Scientist: How does a small protein grip a site that combines an exposed β-strand, greasy patches and charged side chains? The target is a chorismate-binding protein from Gammaproteobacteria, and the binder an 89-residue minibinder.

Target: SLPRRRRDKALRTEALAGTVANHPDDKQAQQLGEWLMADDKNQRENMLVVEDICQRLQADTRTLDVLPPQVLRLRKVQHLRRCIWTSLNKAD

Starting binder: MKIYVRTIVYVKDDDGEEQPVVIDGLFDRENNTAVVVISPGNPDVDFEDLEDLAEPNPNGGTVKPAPVTFEDFIKLIFELVLSFLKLDD

Here is the predicted structure of the unmutated complex.
Amino acid sequence: SLPRRRRDKALRTEALAGTVANHPDDKQAQQLGEWLMADDKNQRENMLVVEDICQRLQADTRTLDVLPPQVLRLRKVQHLRRCIWTSLNKAD
Amino acid sequence: MKIYVRTIVYVKDDDGEEQPVVIDGLFDRENNTAVVVISPGNPDVDFEDLEDLAEPNPNGGTVKPAPVTFEDFIKLIFELVLSFLKLDD
Repeated sequence: SLPRRRRDKALRTEALAGTVANHPDDKQAQQLGEWLMADDKNQRENMLVVEDICQRLQADTRTLDVLPPQVLRLRKVQHLRRCIWTSLNKAD
Repeated sequence: MKIYVRTIVYVKDDDGEEQPVVIDGLFDRENNTAVVVISPGNPDVDFEDLEDLAEPNPNGGTVKPAPVTFEDFIKLIFELVLSFLKLDD
């Protein structure tokens, strides 16, 4: 059962949609990230990407969890990020 | 708007050990273009490399054909995922 569980195991998907600039000053970067997190338009656009992914996975998944949004800060930009964790239906 | 999707799939290597494969995609809604890069190895690979894929002529991606839809982009990513998981459509 352990080897079978590893073959049926989680698929990890991350969607980055919704973007603001980074900033060299941490305070300003944080303010931009907080704006991104609170902006309904960016949240909806990110969620549409996530929903499309979930739709395609739904027929093959046993469980599917969409994690809360986060802000990922990179060198030039910051993104809204949602992780999608799935257990797949076994095909064998 | 640029949309990045990262998927991590574990596959068996030639020695039978499971290794992570990272499938990174970038879709550019303004230009209807997509880049998909498959990297062996570490799922901790920095998303900073994906920002380089936004260049007009990226180096590490797949062929950049005529414009694609977002639907085609997501379909390609999950076709690749299923091929690594050895699932048939």

Colleague: The binder's first strand pairs with target Arg12, Glu14 and Leu16 through backbone hydrogen bonds. Its first helix meets target Leu74 and Arg75, and its second lies against the target helix bearing Val49, Ile53 and Arg56. Structures and outcomes here all come from computation, with no assay behind them.

Scientist: With that binder as the reference, what does Val5→Arg/Glu71→Asn do?

Colleague: Predicted affinity falls sharply. Val5, on the first strand, packs against target Ile53, while Glu71, on the second helix, only grazes target Arg56. The variant has no reliable pose, so charge in a greasy spot is a suspected cause only.

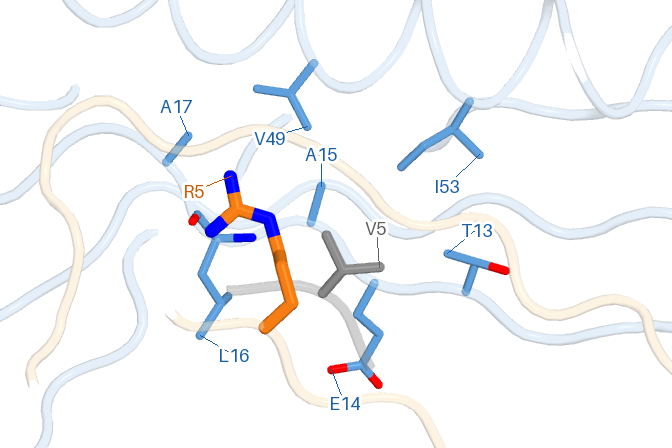
Val5→Arg, overlaid on the earlier pose near target Ala15, Val49 and Ile53, with the old side chain gray, the new orange and target residues blue. Only one of the repeated predictions is pictured each time, with dashes for its possible hydrogen bonds; some don't hold up in repeat predictions, and the text doesn't count them.

Scientist: And Arg6→Gln/Leu85→Val?

Colleague: Predicted binding is reduced. Gln6 keeps the backbone bond to target Glu14. Val85, on the second helix, still meets target Leu88 and adds a backbone hydrogen bond to target Lys9. These contacts don't explain the decline.

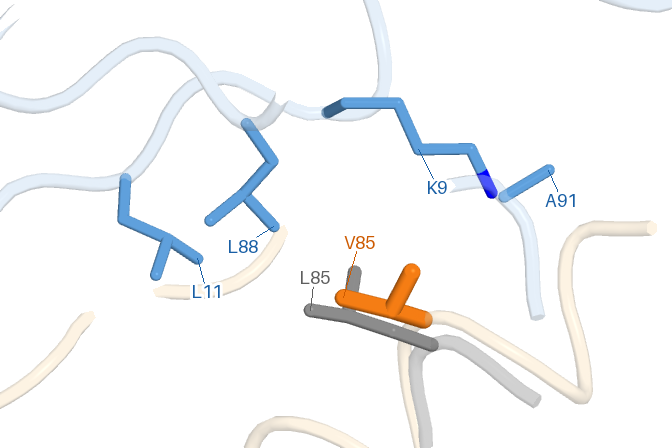
Leu85→Val beside target Lys9, Leu11 and Leu88.

Scientist: What about Val9→Ile/Phe47→Tyr?

Colleague: It is predicted to be advantageous and becomes the reference. On the first helix, Tyr47 retains most of phenylalanine's packing and adds hydrogen bonds to target Glu14 and Arg81. Binder Glu51 also bonds to target His79, and binder Lys12 no longer sits near the like-charged target Arg7. Ile9 contacts target Leu11 more lightly than valine does. The new hydroxyl plausibly helps, though it isn't tested alone.

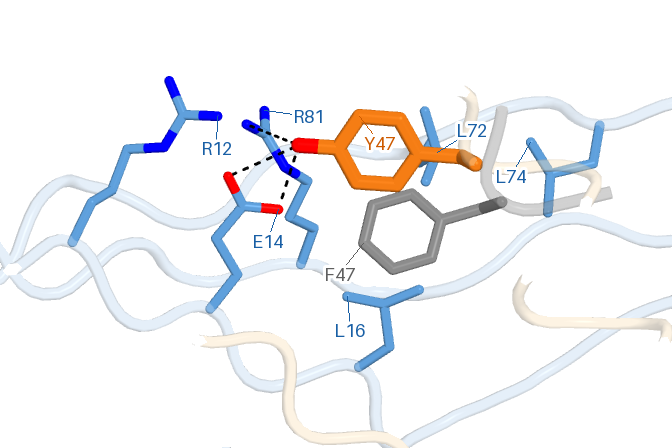
Phe47→Tyr among target Glu14, Leu16, Leu72, Leu74 and Arg81.

Scientist: How does Thr7→Asp/Ile74→Leu compare?

Colleague: Predicted binding is essentially unchanged, so the reference stays. Asp7 keeps the strand's contact with target Leu11 and hydrogen-bonds to target Thr13. Binder Leu74 extends its second-helix packing from target Arg56 to Asp52 and Ile53. Losing the bond from binder Glu51 to target His79 may offset these additions.

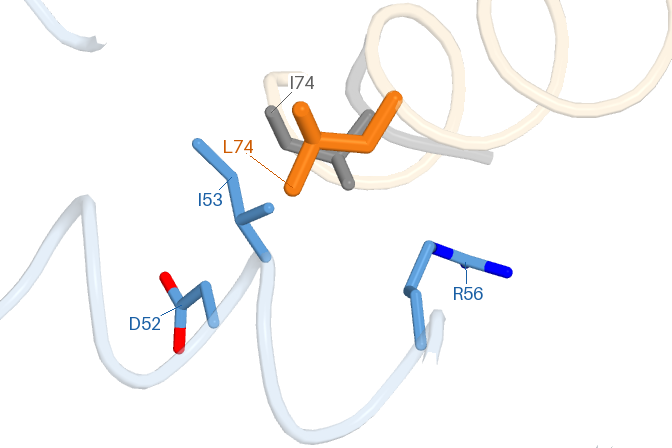
Ile74→Leu against target Asp52, Ile53 and Arg56.

Scientist: What happens with Ile3→Met/Tyr4→Thr?

Colleague: The calculation strongly disfavors it. Ile3 touches target Ala17 and Val49, but methionine holds only Ala17. Thr4 preserves the pairing with target Leu16 yet lacks tyrosine's reach to target His79. Binder Tyr47 also loses its bond to target Arg81. Backbone pairing seems to need side-chain support here.

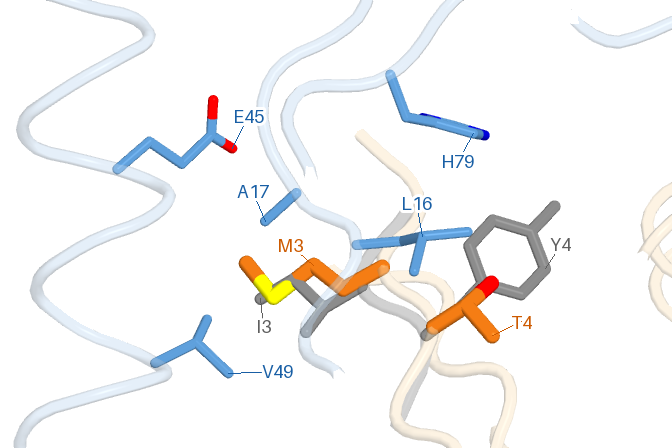
Ile3→Met/Tyr4→Thr near target Leu16, Ala17, Val49 and His79.

Scientist: And Phe78→Ile/Val81→Tyr, on the second helix?

Colleague: That variant is less likely to bind, by the model. Phe78 covers target Ile53 and Leu57, whereas the smaller isoleucine meets Arg56 and Leu57. Tyr81 keeps valine's contact with target Leu11 and adds target Leu88. Uncovering Ile53 may cost more than that extra reach provides.

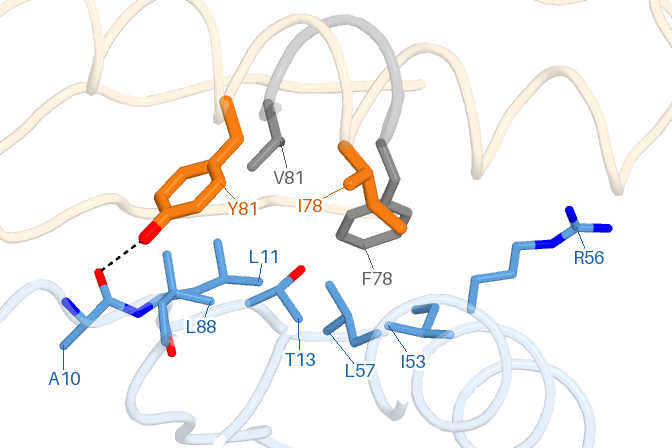
Phe78→Ile/Val81→Tyr with target Leu11, Ile53, Arg56, Leu57 and Leu88.

Scientist: What comes of Ile3→Met/Arg6→Ala/Leu85→Ile/Asp88→Glu?

Colleague: It is predicted to be severely damaging. In the reference, the two strand residues engage target Ala17, Val49 and Glu14, while Leu85 meets target Leu88 and Asp88 forms a salt bridge with target Lys9. The variant's placement is uncertain. Met3 appears in a second poor trial, but again with other replacements.

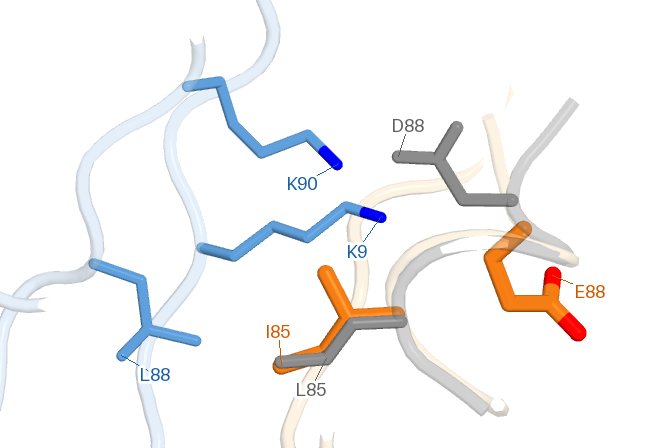
Leu85→Ile/Asp88→Glu near target Lys9, Leu88 and Lys90.

Scientist: How about Thr7→Asp/Tyr10→Glu/Phe84→Ile/Asp88→Phe?

Colleague: Predicted affinity rises, and all four are carried forward. Asp7 again bonds to target Thr13, binder Ile8 gains packing on target Arg12, and binder Phe78 on target Leu11. The other three new residues make no lasting target contact, and the salt bridge to target Lys9 disappears. Since Asp7 also occurs in a neutral trial, it can't simply take the credit.

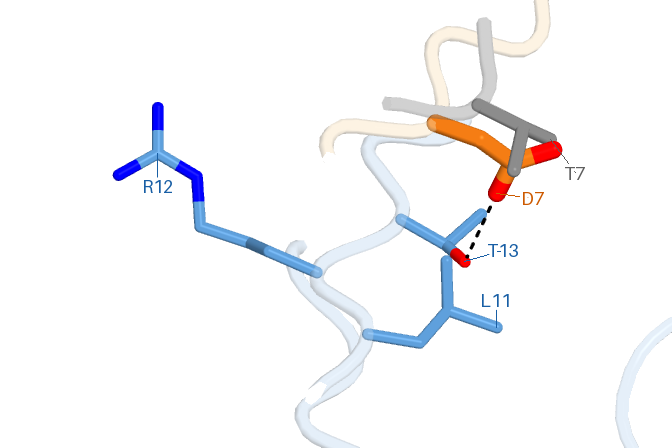
Thr7→Asp alongside target Leu11, Arg12 and Thr13.

Scientist: What does Gly60→Asp/Phe78→Met do?

Colleague: Predicted binding is greatly reduced. Loop position 60 has no steady target contact either way. Met78 keeps target Arg56 and Leu57 but loses Leu11 and Ile53. As with isoleucine, a broad ring seems better at spanning this patch, although losing a flexible glycine could also matter.

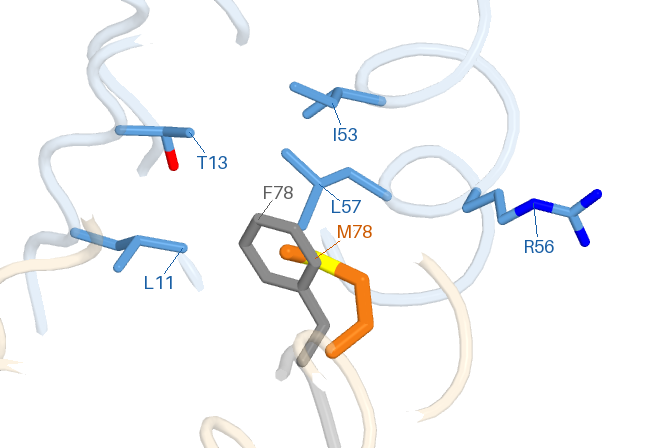
Phe78→Met facing target Leu11, Ile53, Arg56 and Leu57.

Scientist: And Asp14→Glu/Ser39→Asn/Glu79→Asp?

Colleague: The calculation favors it, making it the new reference. On the second helix, Glu79 only brushes target Arg56, while the shorter Asp79 forms a salt bridge with it. Binder Glu51 regains its bond to target His79. Positions 14 and 39, in a loop and the third strand, make no persistent target contact, so better carboxylate placement is a reasonable inference.

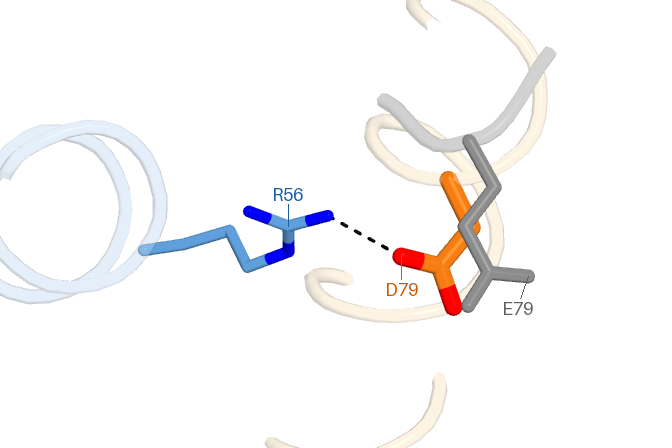
Glu79→Asp next to target Arg56.

Scientist: What about Val5→Lys/Asp7→Tyr?

Colleague: By the model, it is far less likely to bind. Valine's packing on target Ile53 and aspartate's bond to target Thr13 are both at stake, and no dependable pose emerges. Charge at position 5 is again suspect, but so is the bulky tyrosine.

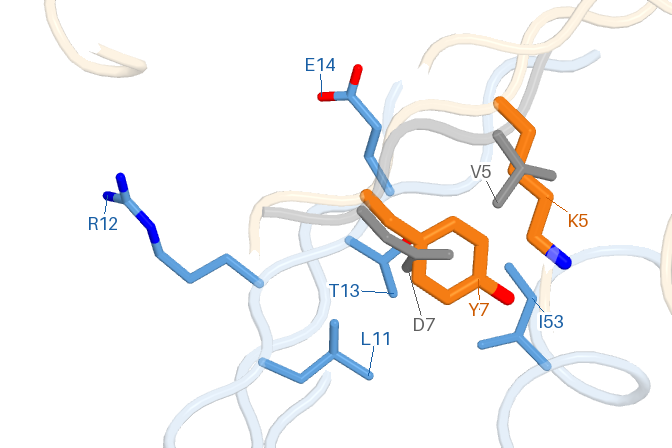
Val5→Lys/Asp7→Tyr near target Leu11, Thr13 and Ile53.

Scientist: How does Glu10→Tyr/Glu51→Asp fare?

Colleague: It is predicted to be tolerated, with no real gain, and isn't kept. Asp51 preserves glutamate's contact with target Leu74 and bond to target His79, suggesting either acid serves. Tyr10 adds only glancing contacts with target Ala10 and Arg12, while binder Tyr47 loses target Leu16.

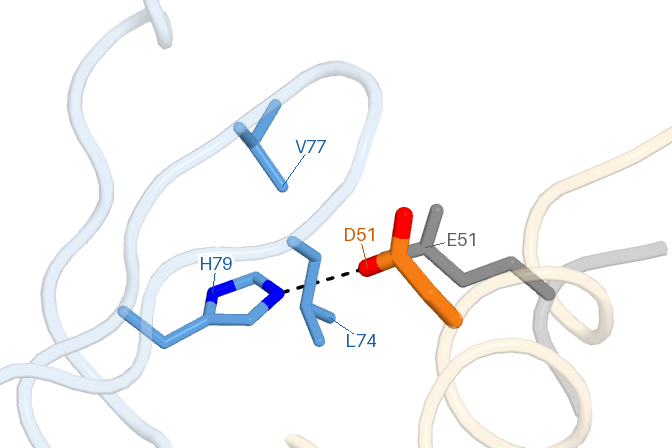
Glu51→Asp beside target Leu74, Val77 and His79.

Scientist: And Tyr4→Arg/Val5→Lys?

Colleague: Predicted affinity falls steeply. Two positive charges replace strand residues that pack against target Leu16, His79 and Ile53, and the model cannot place the binder confidently. Every trial with a charge at position 5 goes this way, suggesting a need for a nonpolar residue, though none isolates it.

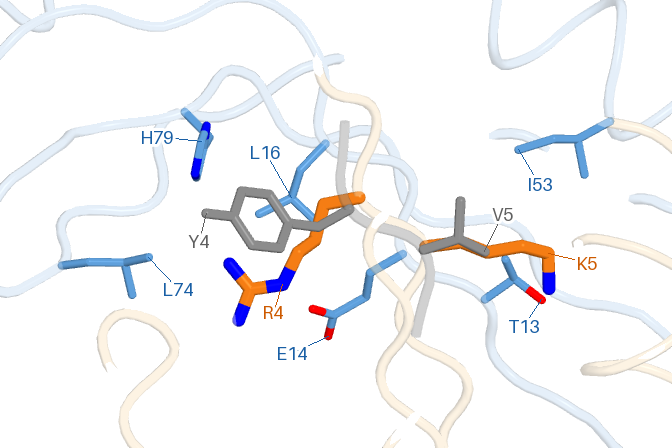
Tyr4→Arg/Val5→Lys near target Leu16, Ile53 and His79.

Scientist: What follows from Phe70→Ile/Val81→Ile?

Colleague: The pair is heavily disfavored by the calculation. Phe70 rests on target Val49 and Asp52, but isoleucine only skims Asp52. Ile81 has a looser contact than valine with target Leu11, and binder Phe78 loses target Leu11 and Thr13. The second helix appears to seat less well.

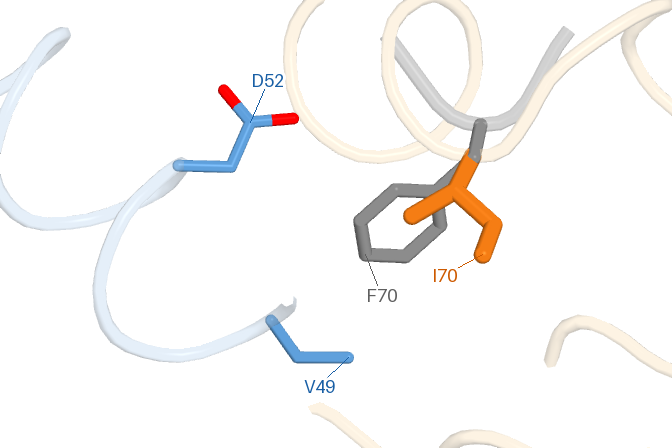
Phe70→Ile opposite target Val49 and Asp52.

Scientist: How about Ile9→Asn/Glu10→Gln/Lys75→Arg?

Colleague: Predicted binding is reduced. Ile9 packs on target Leu11 in this reference, and polar asparagine hardly touches it, which may be the cost. Gln10 gains only a faint contact with target Lys9, and helix position 75 remains marginal to target Arg56.

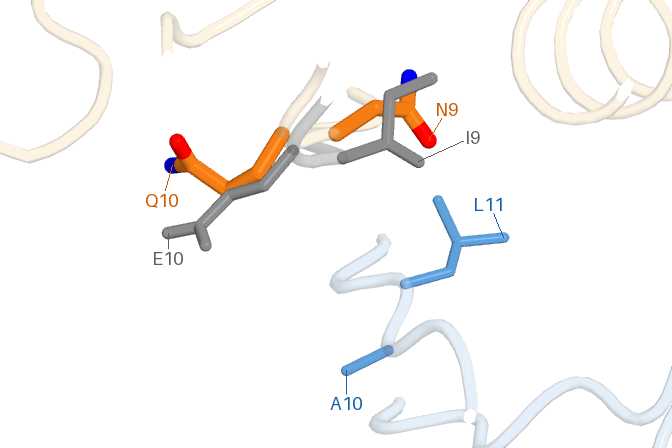
Ile9→Asn/Glu10→Gln by target Ala10 and Leu11.

Scientist: And Arg6→Tyr/Ile74→Leu?

Colleague: Predicted binding is improved, and both are kept. Tyr6 maintains the backbone bond to target Glu14 and adds packing on target Leu16. Binder Leu74 adds target Asp52 to isoleucine's contacts with Ile53 and Arg56. Binder Glu10 now pairs with target Ala10, lengthening the strand pairing, though binder Ile9 and Phe78 lose target Leu11. Leu74 also features in a neutral trial, which points tentatively to tyrosine or the combination.

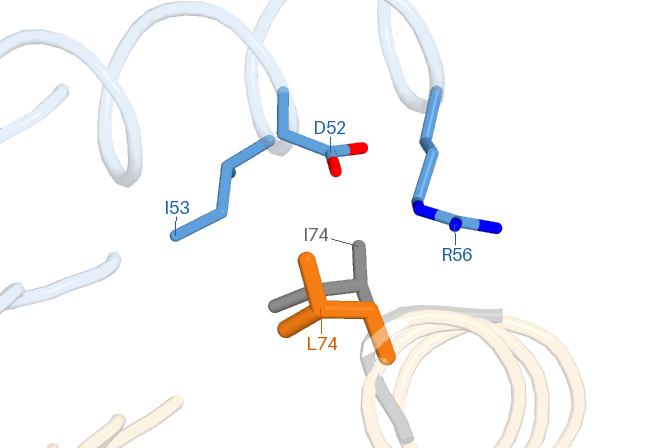
Ile74→Leu with target Asp52, Ile53 and Arg56.

Scientist: Which design is best overall?

Colleague: That one, with a confidently modelled interface and predicted binding far better than at the start.

Final binder: MKIYVYDIIEVKDEDGEEQPVVIDGLFDRENNTAVVVINPGNPDVDYEDLEDLAEPNPNGGTVKPAPVTFEDFLKLIFDLVLSILKLFD

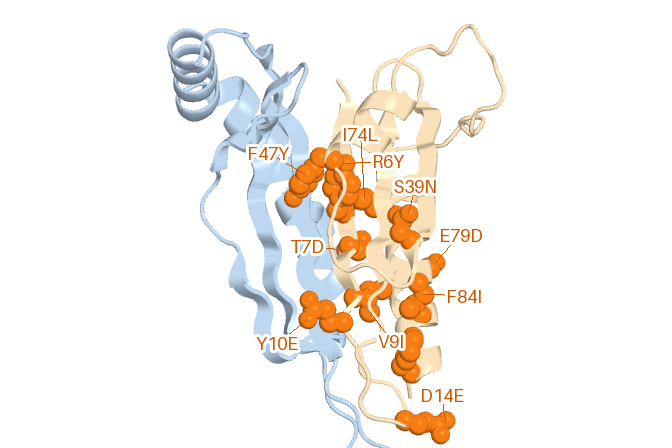
The final complex, with the target pale blue, the binder pale orange and side chains differing from the start as orange spheres.

Scientist: So what does this target want?

Colleague: The predictions favor a strand paired along target Ala10 to Leu16, with nonpolar Ile3 and Val5 toward target Val49 and Ile53, and aromatic Tyr4 and Tyr6 over target Leu16. They favor aromatic Phe70 and Phe78 against the target helix, leucine or isoleucine between them at 74, and small Val81 on target Leu11.

Polar groups appear most useful where they have partners: binder Tyr47 with target Glu14 and Arg81, an acid at 51 with target His79, Asp7 with target Thr13, and perhaps Asp79 near target Arg56, though that salt bridge is absent from the final model. Binder Glu48 keeps its salt bridge to target Arg75.

Because replacements come in groups, the warnings are inferences too. The predictions argue against positive charge at binder position 5, methionine at 3, a polar residue at 9, and giving up the rings at 4, 70 or 78.